Designing a nanobody against a DUF503 domain protein

A tyrosine near the end of the target's chain marks one edge of a site where a helix lies beside a strand. The target is a DUF503 domain-containing protein from Syntrophomonadaceae. All structures and outcomes here come from a predictive model, and real binding may differ.

Target sequence: MEVIIMYILYGSANIYLPYSSSLKDKRKIIQSIIARIRKRFNISIAEVEFNDLRQRGKLGFAAVAASYGEAELFLTSIKEVLDLHLDDIEITDFDYKILS

Starting nanobody: EVQLVESGGGLVEAGGSLRLSCVASGLTQSLFGMAWFRQVPGQEREFVSHIRISRGTTYYADSVKGRFTISRDNAKNAMYLQMNELKPDDTAVYYCAASNRATRNVDPTSQYSFWGQGTQVTVSS

Numbering is sequential along each chain, with no antibody scheme. Edited residues belong to the binder, and the partners they touch belong to the target. Each round is built on, and compared with, the baseline: the best design so far.

Round 1. In the binder's CDR2, Arg55 rests on Leu84. In CDR3, Ala102 sits against Leu86 and Ile91, pairing backbones with the latter. What is the verdict on p.Arg55Asp with p.Ala102Lys?

Result: Predicted to be severely detrimental, with no reliable docking. Aspartate may be repelled by the acidic helix, or lysine may fit poorly among hydrophobic neighbours.

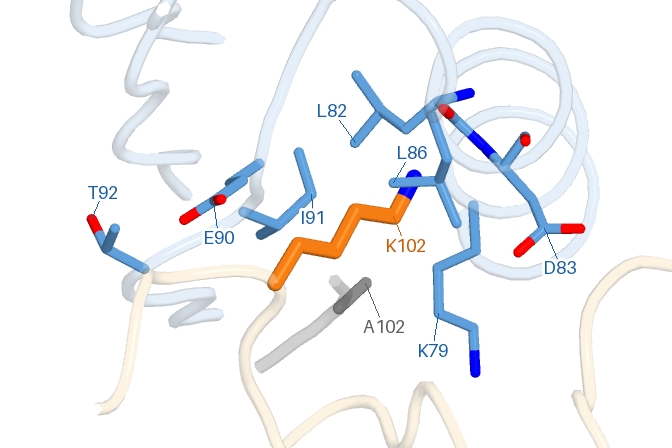
The p.Ala102Lys variant laid onto the earlier pose near Leu86 and Ile91, with the old side chain gray, the new one orange and target residues blue. In every panel, a dashed line is a polar contact in that particular model; a bond that most other predictions lack is treated as absent in the text.

Round 2. Arg101 leans on Thr92, next to Ala102's contact with Leu86 and Ile91. Do p.Arg101Tyr and p.Ala102Thr strengthen the predicted hold?

Result: No, predicted binding is far weaker and the pose is uncertain. Branched threonine might crowd the backbone pairing, though the tyrosine could equally be responsible.

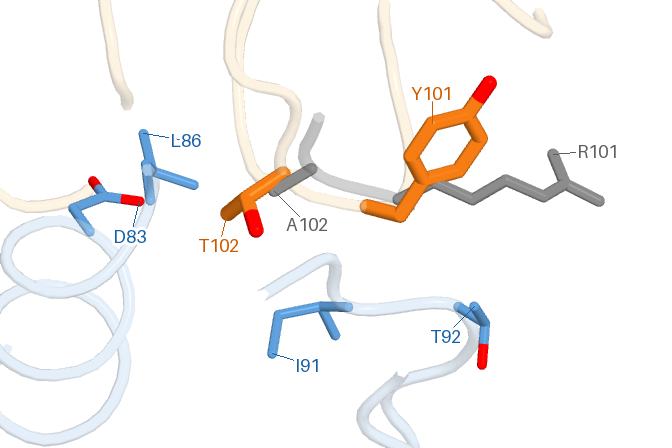
Edits p.Ala102Thr and p.Arg101Tyr near Leu86, Ile91 and Thr92.

Round 3. CDR1's Leu27 lies on Tyr96, Arg55 on Leu84, and Ala102 on Leu86 and Ile91. Do p.Leu27Val, p.Arg55Gly and p.Ala102Gly make a better, worse or equivalent binder?

Result: A worse binder, as modelled. Val27 still reaches Tyr96, but Gly55 has no stable partner and Gly102 keeps only its backbone bond. Lost packing plausibly contributes.

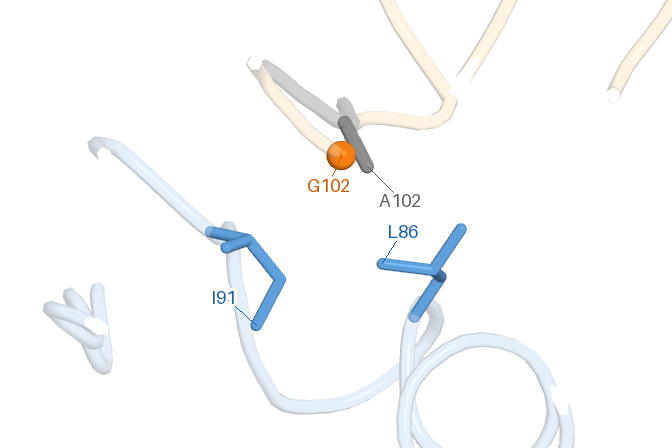
Edit p.Ala102Gly beside Leu86 and Ile91.

Round 4. CDR1's Thr28 only grazes Lys79 and Tyr96. What is the verdict on p.Thr28Val?

Result: Beneficial in the prediction, and this becomes the baseline. Valine is just as peripheral, yet the binder's Asn100 gains a hydrogen bond to Phe94's backbone and its Arg104 engages Glu90, while Arg55 leaves Leu84. Replacing a hydroxyl with a methyl may help indirectly by settling the loop.

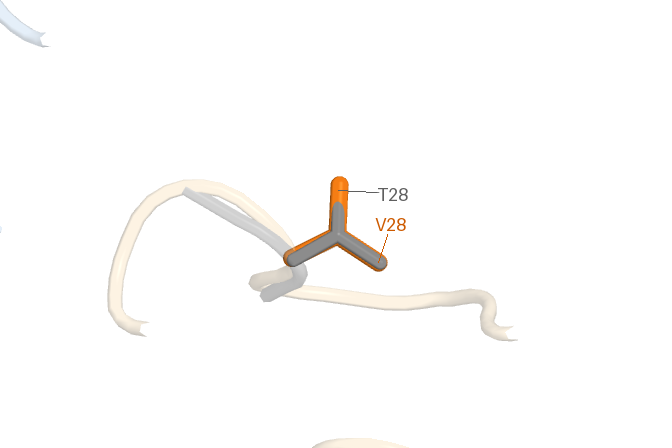
Edit p.Thr28Val, with no target residue close enough to draw.

Round 5. Ser30 touches Tyr96, and Phe32 nestles between helix and strand against Lys79, Leu82, Ile91 and Phe94. Do p.Ser30Arg and p.Phe32Tyr tighten the modelled grip?

Result: No, it is predicted to be much weaker. Arg30 forms salt bridges with Asp93 and Asp95, but Tyr32 loses Leu82, and the binder's Asn100 loses its bond to Phe94. The added hydroxyl may suit this greasy patch poorly, although neither edit is tested alone.

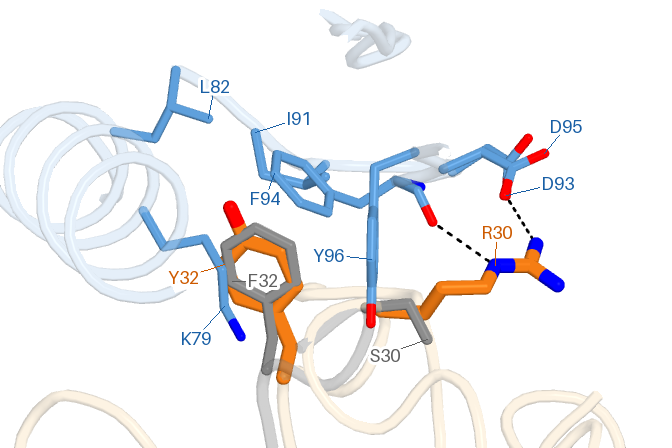
Edits p.Phe32Tyr and p.Ser30Arg among Lys79, Leu82, Ile91, Asp93, Phe94, Asp95 and Tyr96.

Round 6. Gln29 contacts Glu72, Leu75, Lys79 and Tyr96. In CDR3, Thr103 rests on Glu90, and Asp107 has no steady partner. Is the design with p.Gln29Gly, p.Thr103Pro and p.Asp107Gly better, worse or equivalent?

Result: About equivalent in the model, so the baseline stays. Gly29 keeps the backbone hydrogen bonds to Lys79 and Tyr96, Pro103 skims Glu90 and Ile91, and Gly107 stays uninvolved. The glutamine side chain looks dispensable, though opposing effects could cancel.

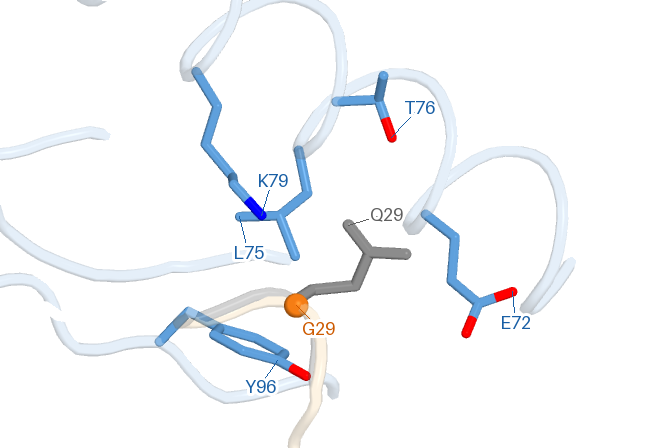
Edit p.Gln29Gly near Glu72, Leu75, Lys79 and Tyr96.

Round 7. CDR2's Arg52 brushes Asp83 and Leu86, Arg55 now forms a salt bridge with Asp83, and Ala102 pairs with Ile91. What is the verdict on p.Arg52Leu, p.Arg55Pro and p.Ala102Pro?

Result: Strongly detrimental by prediction, leaving no trustworthy pose. Proline lacks a backbone amide hydrogen and could disrupt the pairing at 102. Removing two arginines near an acidic helix may also matter.

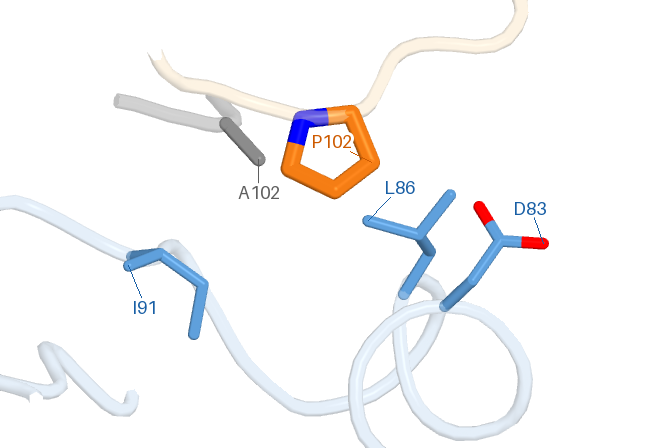
Edit p.Ala102Pro near Asp83, Leu86 and Ile91.

Round 8. Phe32 occupies its hydrophobic patch, Arg101 touches Thr92, and Arg104 hydrogen-bonds to Tyr19 and Glu90. Are p.Phe32Tyr, p.Arg101Phe and p.Arg104His expected to strengthen binding?

Result: No, expected binding drops sharply, and the model cannot place the binder with confidence. Tyr32 is again a suspect, as is losing positive charge against an acidic surface.

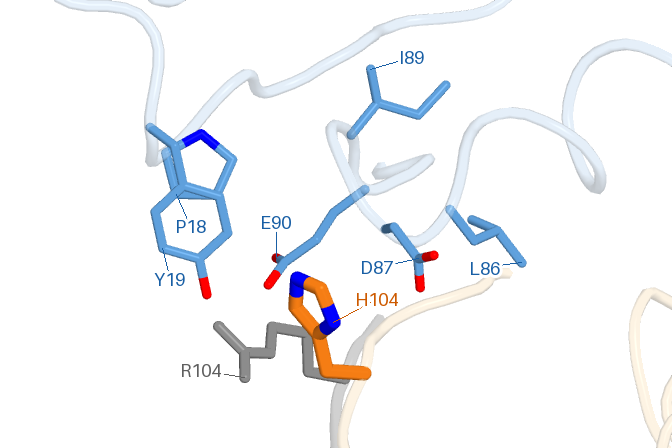
Edit p.Arg104His near Tyr19, Leu86, Asp87 and Glu90.

Round 9. Ser30 lies against Tyr96. Does p.Ser30Asn give a better, worse or equivalent binder?

Result: A worse binder, the model predicts. Asparagine still touches Tyr96, but the binder's neighbouring Gln29 loses its backbone bond to that residue. A larger side chain may nudge the loop out of position.

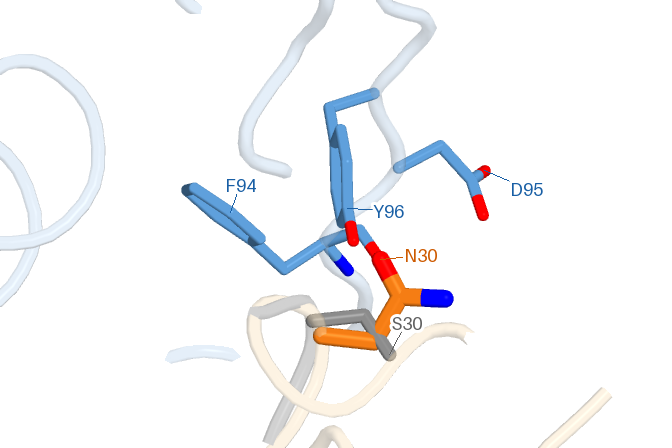
Edit p.Ser30Asn beside Phe94, Asp95 and Tyr96.

Round 10. Val28 makes only glancing contact with Lys79 and Tyr96. What is the verdict on p.Val28Ser?

Result: Predicted to be highly detrimental. Serine just brushes Tyr96. Elsewhere in the binder, Ser54 loses its contact with Asp83, Arg55 its salt bridge, and Asn100 its bond to Phe94. Valine outperforms threonine and serine alike, suggesting that a branched, nonpolar side chain supports the loop's shape.

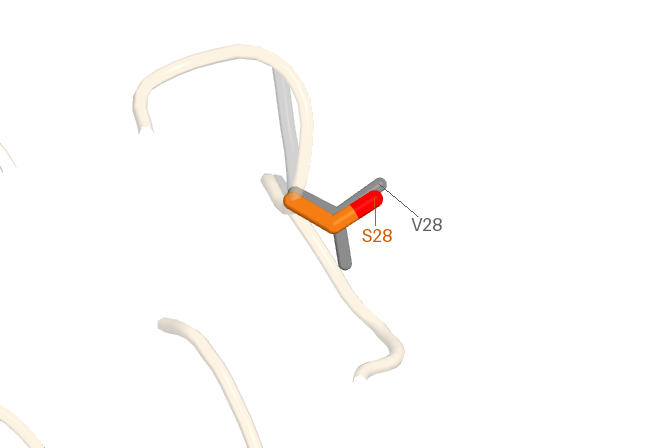
Edit p.Val28Ser, with no target residue near enough to show.

Round 11. Asn100 hydrogen-bonds to Asp93 and Phe94's backbone, while Arg101 rests on Thr92. Do p.Asn100His and p.Arg101Leu strengthen the computed hold?

Result: No, computed binding weakens. Leu101 preserves the Thr92 contact, but His100 merely grazes the strand. The missing hydrogen bonds are a likely cause, possibly alongside the lost charge.

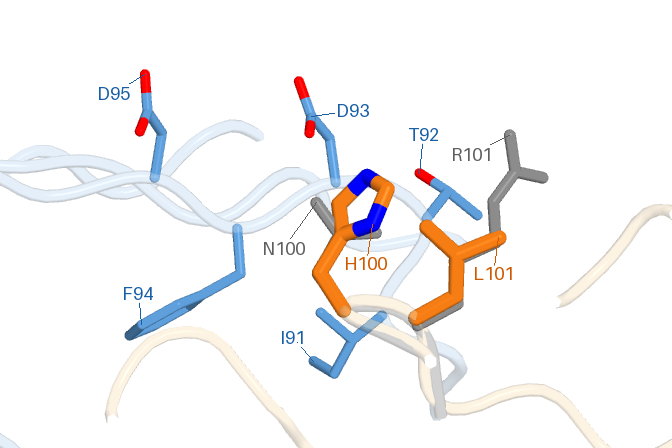
Edits p.Asn100His and p.Arg101Leu along Ile91, Thr92, Asp93 and Phe94.

Round 12. Leu27 lies on Tyr96, and Arg52 lightly touches Asp83 and Leu86. With p.Leu27Ser and p.Arg52Tyr, is the binder better, worse or equivalent?

Result: Worse, by prediction. Ser27 still meets Tyr96, whereas Tyr52 finds no lasting partner. The binder's Gln29 loses Glu72 and a bond to Lys79, and its Arg104 loses Tyr19. Serine may cover the aromatic ring less well, but the edits cannot be separated.

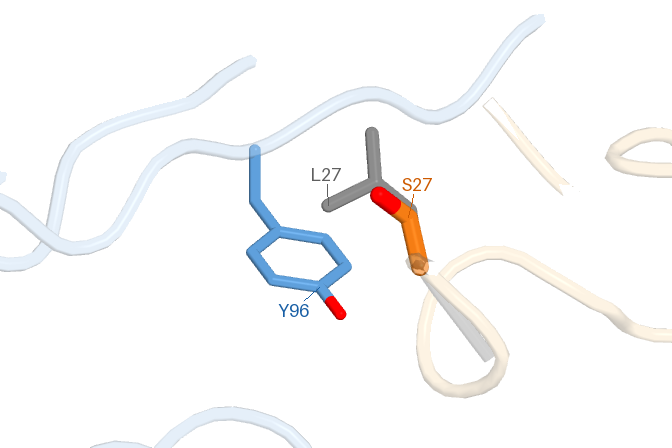
Edit p.Leu27Ser beside Tyr96.

Round 13. Leu27 and Val28 sit near Tyr96, and Ala102 against Leu86 and Ile91. What is the verdict on p.Leu27Tyr, p.Val28Thr and p.Ala102Asp?

Result: Very detrimental in the model. Tyr27 switches to Tyr68, Thr28 loses contact, and the binder's Phe32 slips off Leu82. Asp102 retains alanine's contacts but puts a charge against hydrophobic residues, which is probably costly. Undoing the helpful valine may add to the loss.

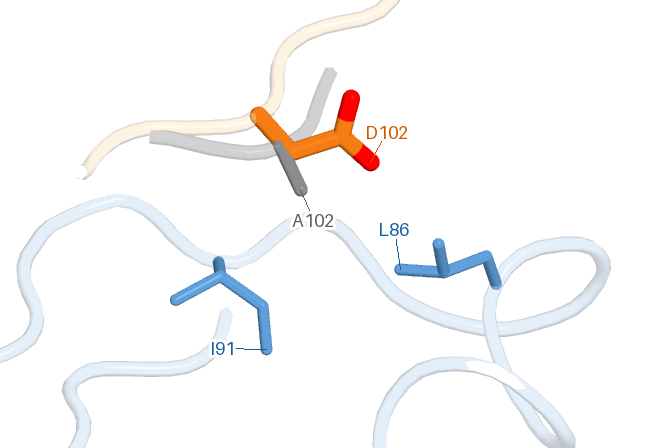
Edit p.Ala102Asp against Leu86 and Ile91.

Round 14. Gln29 touches Glu72, Leu75, Lys79 and Tyr96, while CDR3's Ser113 has no steady partner. Do p.Gln29Gly and p.Ser113Asn strengthen predicted binding?

Result: Yes, predicted binding improves, and both edits enter the baseline. Gly29 keeps its backbone bonds, and Asn113 makes no stable contact. The binder's Arg104 trades hydrogen bonds with Tyr19 and Glu90 for Leu86 packing and an Asp87 salt bridge, while Arg55 loses its own bridge. These contacts do not clearly explain the gain.

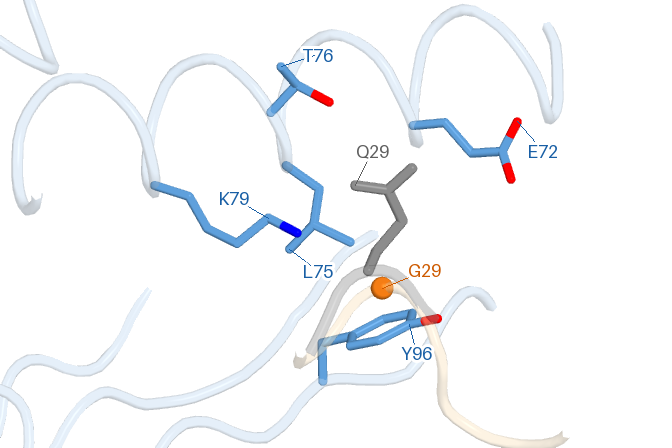
Edit p.Gln29Gly shown with Glu72, Leu75, Thr76, Lys79 and Tyr96.

Round 15. Thr103 rests on Glu90. Does p.Thr103Pro alone make the binder better, worse or equivalent?

Result: A worse binder, as computed. Proline only skims Glu90 and Ile91. The binder's Arg104 gives up Leu86 and Asp87 for Tyr19, while its Arg55 regains the Asp83 bridge. A stiffer backbone may redirect the adjacent arginine.

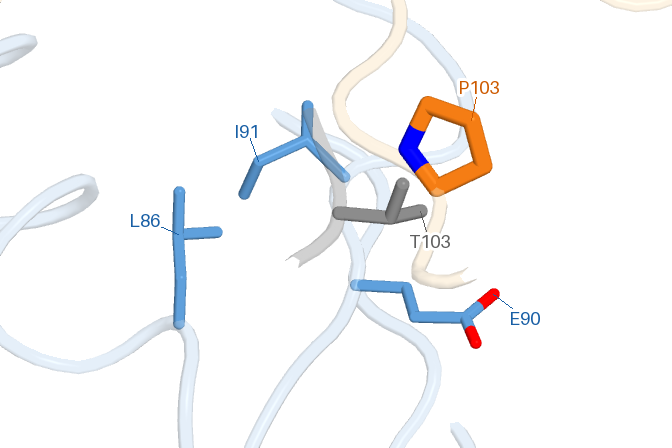
Edit p.Thr103Pro near Leu86, Glu90 and Ile91.

Round 16. Ser54 touches Glu80, Arg55 now lies on Glu80 and Leu84, and Thr103 rests on Glu90. What is the verdict on p.Ser54Val, p.Arg55Ser and p.Thr103Pro?

Result: Predicted to be beneficial, and all three are kept. Val54 spreads across Lys79, Glu80 and Asp83, while Ser55 and Pro103 make only faint contact. The binder's Arg101 bonds to Thr92's backbone, and its Arg104 exchanges Leu86 packing and the Asp87 bridge for Tyr19 packing and a bond to Leu86's backbone. Since proline alone hurts, the CDR2 edits probably supply the gain or change proline's effect, perhaps through valine's broader packing.

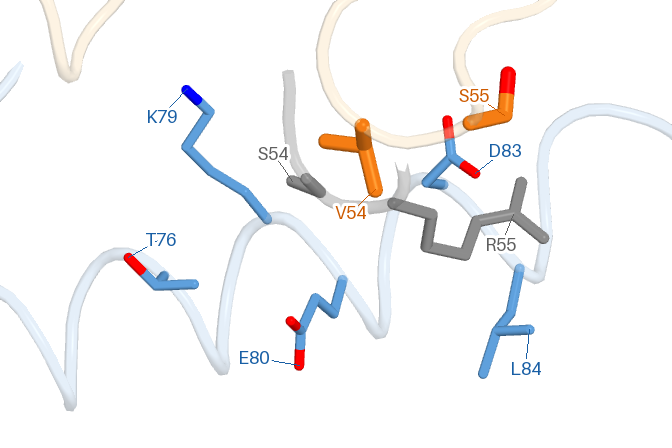
Edits p.Ser54Val and p.Arg55Ser facing Lys79, Glu80, Asp83 and Leu84.

This is the best design overall, predicted to be far better than the start and to form a confidently modelled interface. It carries p.Thr28Val, p.Gln29Gly, p.Ser54Val, p.Arg55Ser, p.Thr103Pro and p.Ser113Asn.

Final sequence: EVQLVESGGGLVEAGGSLRLSCVASGLVGSLFGMAWFRQVPGQEREFVSHIRIVSGTTYYADSVKGRFTISRDNAKNAMYLQMNELKPDDTAVYYCAASNRAPRNVDPTSQYNFWGQGTQVTVSS

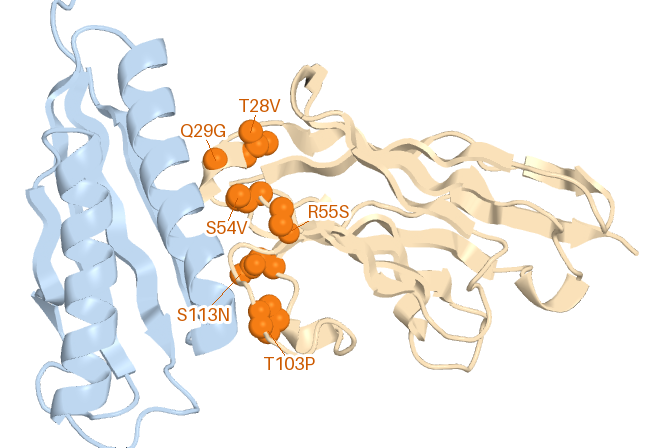
The whole final complex, with the target pale blue, the binder pale orange and side chains that differ from the start as orange spheres.

What does this target want? In the binder's CDR1, the predictions favor phenylalanine at 32 against the target's Leu82, Ile91 and Phe94, with Leu27 and a small Ser30 on the target's Tyr96. Position 29 can bond through its backbone alone, and position 28 prefers nonpolar valine despite hardly touching the target.

In CDR3, they favor Asn100, Arg101 and a small Ala102 hydrogen-bonding along the target's strand from Ile91 to Phe94, with Arg104 near the target's acidic Asp87 and Glu90. In CDR2, Arg52 meets the target's Leu86 and Val54 covers the helix, while position 55 can do without arginine in that setting.

The predictions argue against serine or threonine at 28, asparagine at 30, and proline at 103 on its own. They also disfavor tyrosine at 32 and every replacement tried for Ala102, although those always come with other edits. Extra salt bridges do not guarantee a gain: the favored designs preserve hydrophobic packing and backbone pairing.